Substitutions in an antibody Fv directed at an OmpA/MotB family protein

The site on this OmpA/MotB family protein from Alcaligenaceae posed a problem of mixed chemistry: a largely helical surface on which basic, acidic and nonpolar side chains lay close together. An arginine there could be met through its charged tip or its hydrocarbon stem, and any charge buried by a binder would need compensation for lost water. All structures and outcomes below were computed predictions, untested by experiment.

Target sequence: MSFRISNEILFPSGQADLALTGSDVLDRLANVLARNPYPLSIEGHTDIIPIQNDRFASNWELATARATSVVRYLSRHGIASDRMRAVGYAHTRPLTTNDTPQGRSTNRRVELIMDIPPAR

Starting Fv sequences: VH: QVQLQQPGAELVKPGASVKLSCKASGYTSSIKLIHWVKQRPGHGLEWIGEILISRDRTNYNEKIQKKATLTADKSSSTAFMQLSSLTSEDSAVYYCARLDVNLVLDVWGAGTTVTVSS VL: DILLTQSPAILSVSPGERVSFSCRASQSVGNYLHWYQQRTNGSPRLLIKYASQSISGIPSRFSGSGSGTDFTLSINSVESEDIANYYCQQDFTKPFTFGSGTKLEIK

Numbering runs sequentially along each chain rather than following an antibody scheme. Binder residues are marked heavy or light, and all others belong to the target. In the starting model, the heavy CDR-H3 loop lay against D17, L18, A19, S23, R72, Y73 and R76. CDR-H1 and CDR-H2 reached L20, D27, N31, R76 and H77, while the light chain touched R72 and R76. Each variant was built on, and compared with, the best design so far.

The first variant was heavy R55→Y/V101→P. Heavy R55, in CDR-H2, had hydrogen-bonded to N31 and the backbone of H77, and heavy V101, in CDR-H3, had packed against L18, A19, S23 and Y73. The pair was a predicted loss for binding. The tyrosine bonded to and rested on N31 but missed H77, and the proline retained only S23. Either reduction in contact could have been responsible.

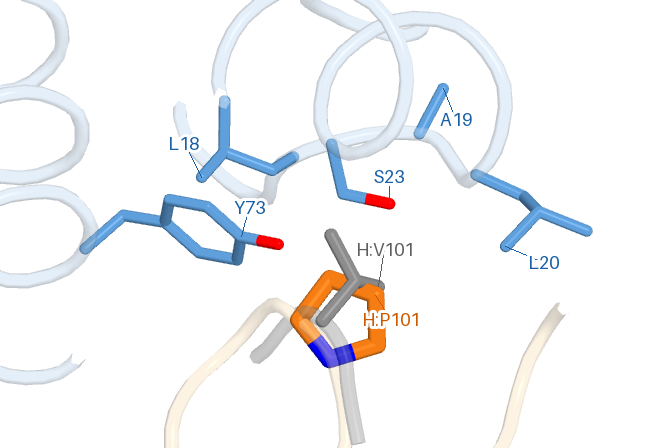
Heavy V101→P beside L18, A19, L20, S23 and Y73, with the old side chain gray, the new one orange and target residues blue. Here and below, any dashes link polar atoms that lie close in one sampled model; the description keeps to bonds found in a majority of the models.

Heavy R55→Y was next made alone, again replacing the arginine that linked N31 and H77. This variant was predicted to be affinity-lowering. The tyrosine lay against N31 without either hydrogen bond, and R76 lost its hydrogen bond with heavy H35 and its salt bridge with heavy E50. A rigid ring probably could not reproduce the reach of arginine's flexible, hydrogen-donating side chain.

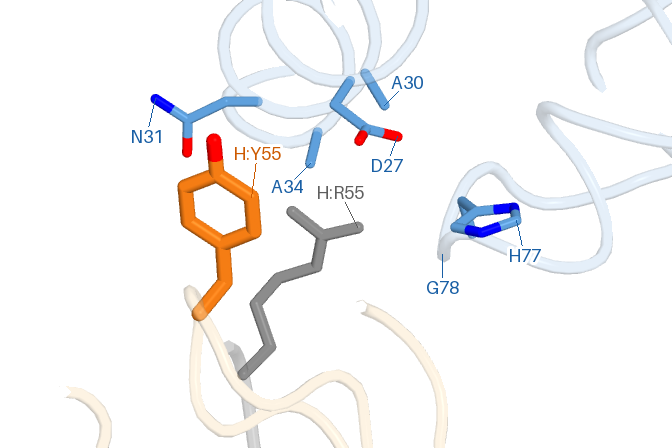
Heavy R55→Y near N31, A34, H77 and G78.

Heavy L99→K replaced a CDR-H3 leucine that had packed against R76. Predicted affinity fell sharply. The model could not place the binder reliably, so no new contacts could be assigned. Putting a positive charge where a nonpolar group had covered an arginine plausibly brought both repulsion and a desolvation cost.

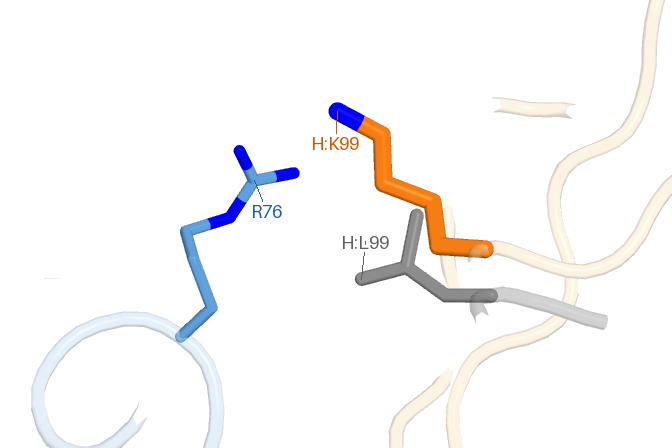
Heavy L99→K beside R76.

Heavy L103→K altered another CDR-H3 leucine, which had nestled against R72, Y73 and R76. The computed affinity came out far behind that of the best design so far. Again there was no dependable binding orientation. The leucine had suited the arginine stems and tyrosine ring, whereas lysine would presumably have forced a positive charge between two others.

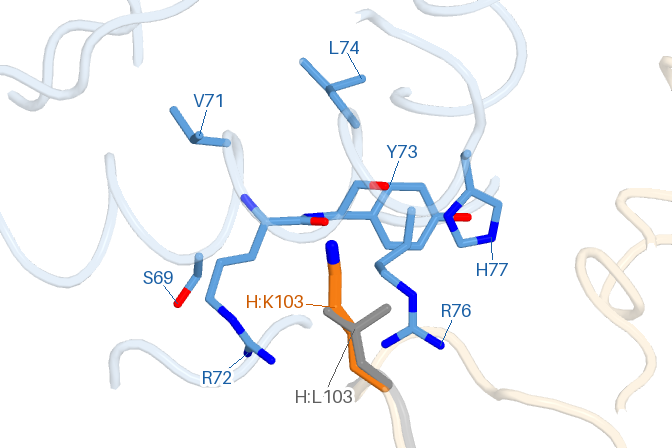
Heavy L103→K, overlaid on the earlier design's pose, with R72, Y73 and R76.

The next variant combined heavy L33→N/light D91→Q. Heavy L33, in CDR-H1, had packed against R76 and H77, while light D91, in CDR-L3, had only grazed R76. Modelled affinity was lowered. The asparagine scarcely reached R76, the glutamine brushed R72 and R76, and light K94 sat close to the like-charged R76. Lost nonpolar packing and the removal of an acid near the arginines were both possible causes.

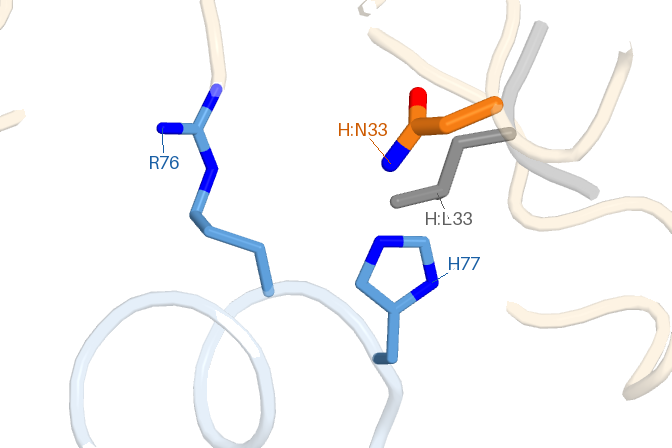
Heavy L33→N with R76 and H77.

Heavy L33→E put an acid in place of the same leucine against R76 and H77. The variant was predicted to bind worse. The glutamate formed a salt bridge with R76, and light K49 gained one with D17. However, heavy L33's packing was gone, heavy L103 left Y73, light F96 left R76, and light K94 again approached R76. The new ion pairs apparently did not repay these changes, and the starting design remained the best so far.

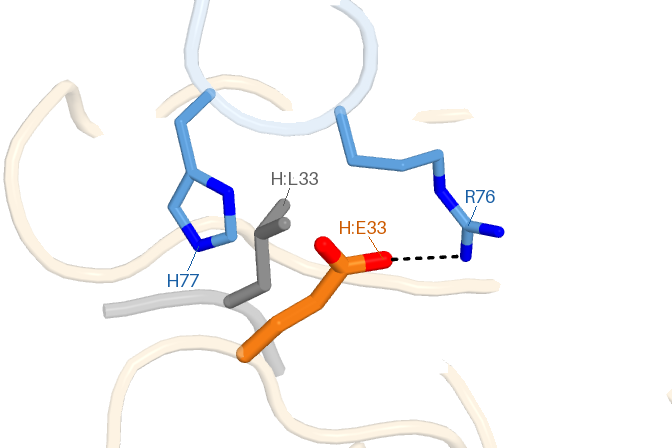
Heavy L33→E with R76 and H77.

Heavy L33→Y/R55→T/L103→D/light Y32→F changed several interface positions together. Heavy L33 had contacted R76 and H77, heavy R55 had bonded to N31 and H77, heavy L103 had lain against R72, Y73 and R76, and light Y32, in CDR-L1, had packed on R72. The combination was a large predicted loss for binding. No trustworthy complex emerged. Burying a charge at heavy 103 was a reasonable suspect, given the lysine result, but its effect could not be separated from the others.

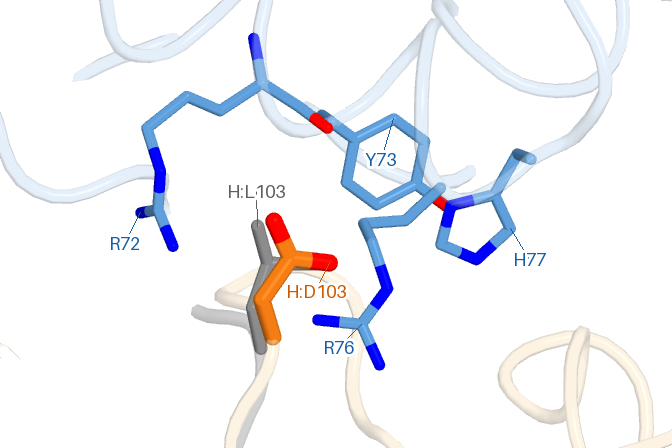
Heavy L103→D, superimposed on the earlier design's pose, with R72, Y73, R76 and H77.

Heavy L33→P/R57→L replaced the leucine against R76 and H77 and a CDR-H2 arginine that had just reached G78. This variant was predicted to be affinity-enhancing and became the best design so far. The proline packed against H77, and the new leucine still only skimmed G78. Heavy S30 gained a hydrogen bond to D27, and heavy K32 gained one to S23 while ceasing to pack on D27. Heavy H35 and E50 lost their bonds to R76. A compact, nonpolar proline may have reseated CDR-H1, although removing a positive charge at heavy 57 could also have contributed.

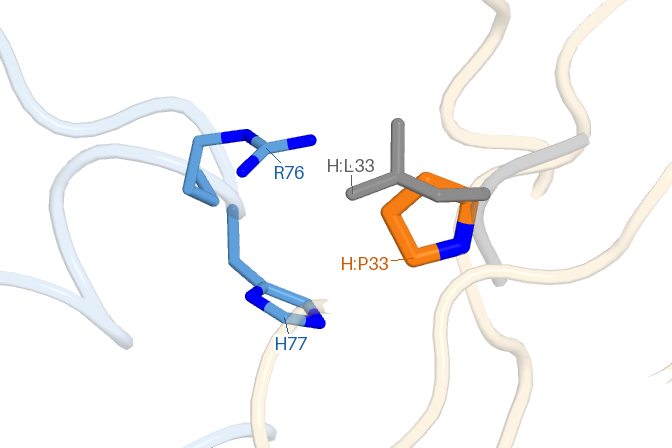
Heavy L33→P with R76 and H77.

Heavy H35→R/E50→R exchanged two residues that now made only marginal contact with R76. Predicted affinity went down. Heavy R35 brought its charge close to R76, and heavy R50 hardly touched it. Light D91 gained a salt bridge with R72 and a backbone hydrogen bond to R76, but these were probably outweighed by the added positive charge around R76.

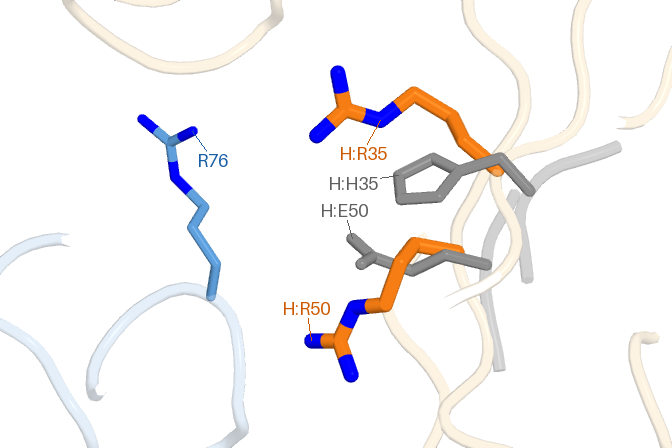
Heavy H35→R/E50→R around R76.

Heavy L57→T/light Y32→H replaced the leucine skimming G78 and the tyrosine packed on R72. Computed affinity came out about even, and the pair was not retained. The threonine made no persistent contact, and the histidine only brushed R72. Neither original contact appeared essential.

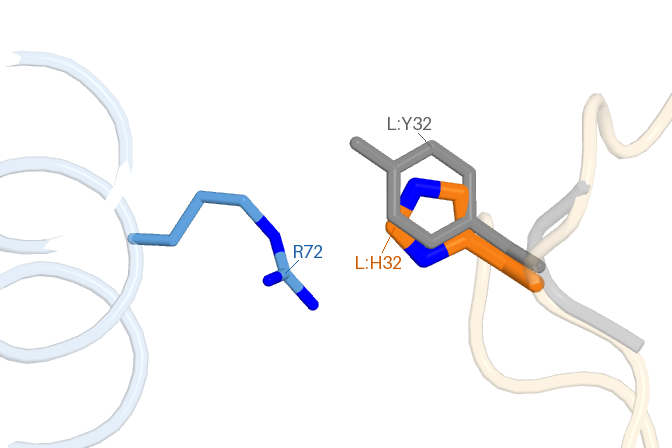
Light Y32→H beside R72.

Heavy V101→H changed a valine that, in the best design so far, packed against L18, L20 and S23. Modelled affinity was raised, and the substitution was carried forward. The histidine hydrogen-bonded to the backbone of L18 while packing against A19 and L20, and heavy K32 gained a salt bridge with D24. The imidazole probably suited this loop because it offered both a flat packing face and a polar partner for exposed backbone.

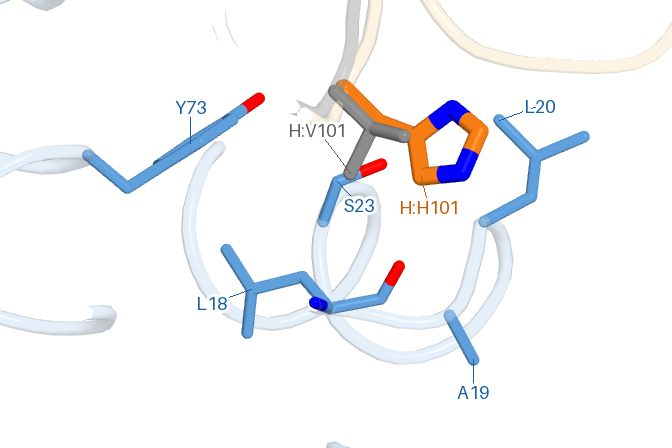
Heavy V101→H with L18, A19, L20, S23 and Y73.

Heavy D100→N/light F92→A altered CDR-H3 and CDR-L3 residues with no lasting target contact. The variant was predicted to bind about as well and was not kept. Neither replacement engaged the target, which likely explained the indifference. Elsewhere, heavy I31 came to rest on D27, and the salt bridge between heavy K32 and D24 disappeared.

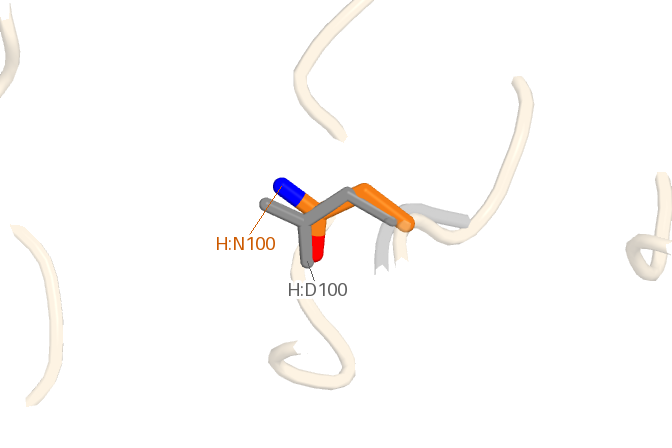
Heavy D100→N, with no target residue near enough to be drawn.

Heavy D56→G/N102→Q/light F92→A/P95→V followed. Of these residues, only heavy N102 had held a steady contact, a hydrogen bond to the L18 backbone. The set was a predicted gain for binding, and all four substitutions were carried forward. The glutamine preserved that bond, the glycine made no stable contact, and light A92 and V95 grazed R72 and R76, respectively. Heavy E50 packed against R76 and regained its salt bridge, and the backbone of light D91 bonded to R72, while heavy K32 lost its pairing with D24. The loops may have settled more favorably around the arginines, but no single substitution could be credited.

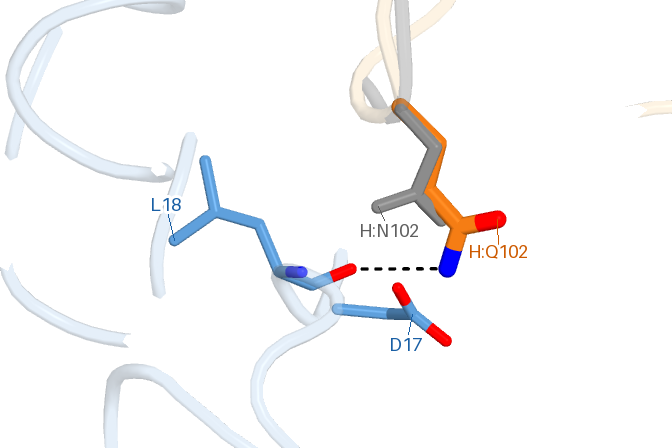
Heavy N102→Q beside D17 and L18.

Light D91→N/F96→T replaced an aspartate that held R72 by a salt bridge and a backbone hydrogen bond, and a phenylalanine packed against R76. The variant was predicted to be affinity-preserving and was not adopted. The backbone of light N91 bonded to both arginines, that of light A92 bonded to R72, and heavy I31 packed on D27. The threonine lost touch with the target, heavy E50 released R76, and heavy S30 lost its bond to D27. Gains and losses seemed to cancel.

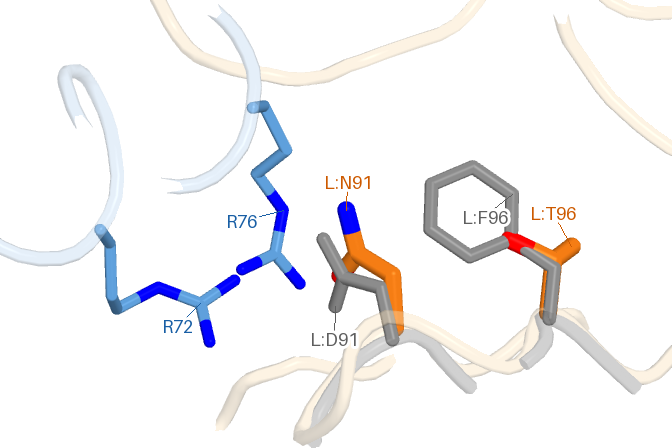
Light D91→N/F96→T with R72 and R76.

Heavy H101→L/light T93→E replaced the histidine engaging L18, A19 and L20, and a CDR-L3 threonine whose backbone bonded to R76. Predicted affinity declined. The leucine packed broadly against L18, A19, L20, S23 and Y73 but made no hydrogen bond, and the glutamate only grazed R76. The wider packing apparently did not offset the lost hydrogen bonds, although the share of each substitution was unknown.

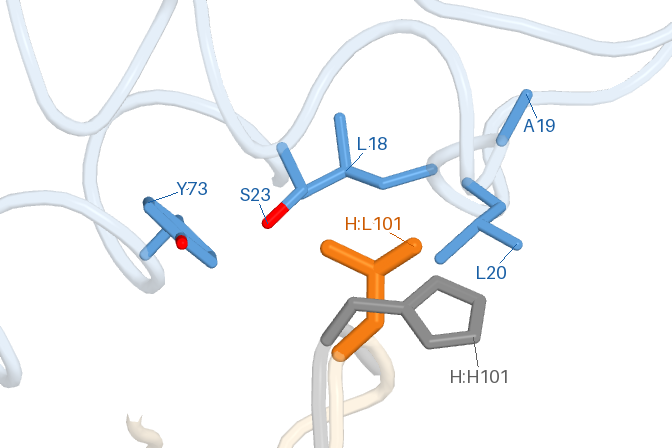
Heavy H101→L with L18, A19, L20, S23 and Y73.

The best design overall carried heavy L33→P/D56→G/R57→L/V101→H/N102→Q and light F92→A/P95→V. It had a confidently modelled interface and was predicted to bind far better than the start.

Final Fv sequences: VH: QVQLQQPGAELVKPGASVKLSCKASGYTSSIKPIHWVKQRPGHGLEWIGEILISRGLTNYNEKIQKKATLTADKSSSTAFMQLSSLTSEDSAVYYCARLDHQLVLDVWGAGTTVTVSS VL: DILLTQSPAILSVSPGERVSFSCRASQSVGNYLHWYQQRTNGSPRLLIKYASQSISGIPSRFSGSGSGTDFTLSINSVESEDIANYYCQQDATKVFTFGSGTKLEIK

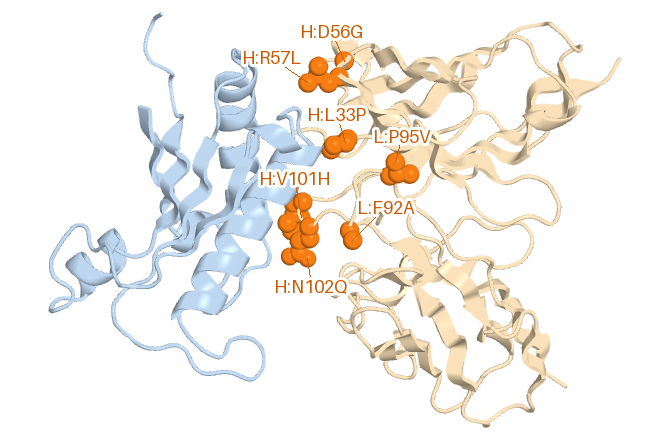
The final complex, with the target pale blue, the binder pale orange and side chains differing from the start as orange spheres.

Overall, the predictions favored nonpolar cover for R72, Y73 and R76, supplied by leucines at heavy 99 and 103. At the L18 loop they favored side chains able to bond to backbone, with histidine at heavy 101 and an amide at heavy 102. Proline at heavy 33, tested only with heavy R57→L, sat against H77 alongside heavy L52, while heavy S30 and K32 provided polar partners for S23, D27 and Y73. Arginine was preferred to tyrosine at heavy 55. Heavy E50 and light D91 paired with the target arginines, and CDR-L3 backbone added hydrogen bonds, although the two salt bridges and the aromatic packing of light Y32 and F96 appeared replaceable. The predictions argued most strongly against positive charge near R72 and R76, and also against trading nonpolar packing at heavy 33 for a polar side chain, even one that formed a salt bridge.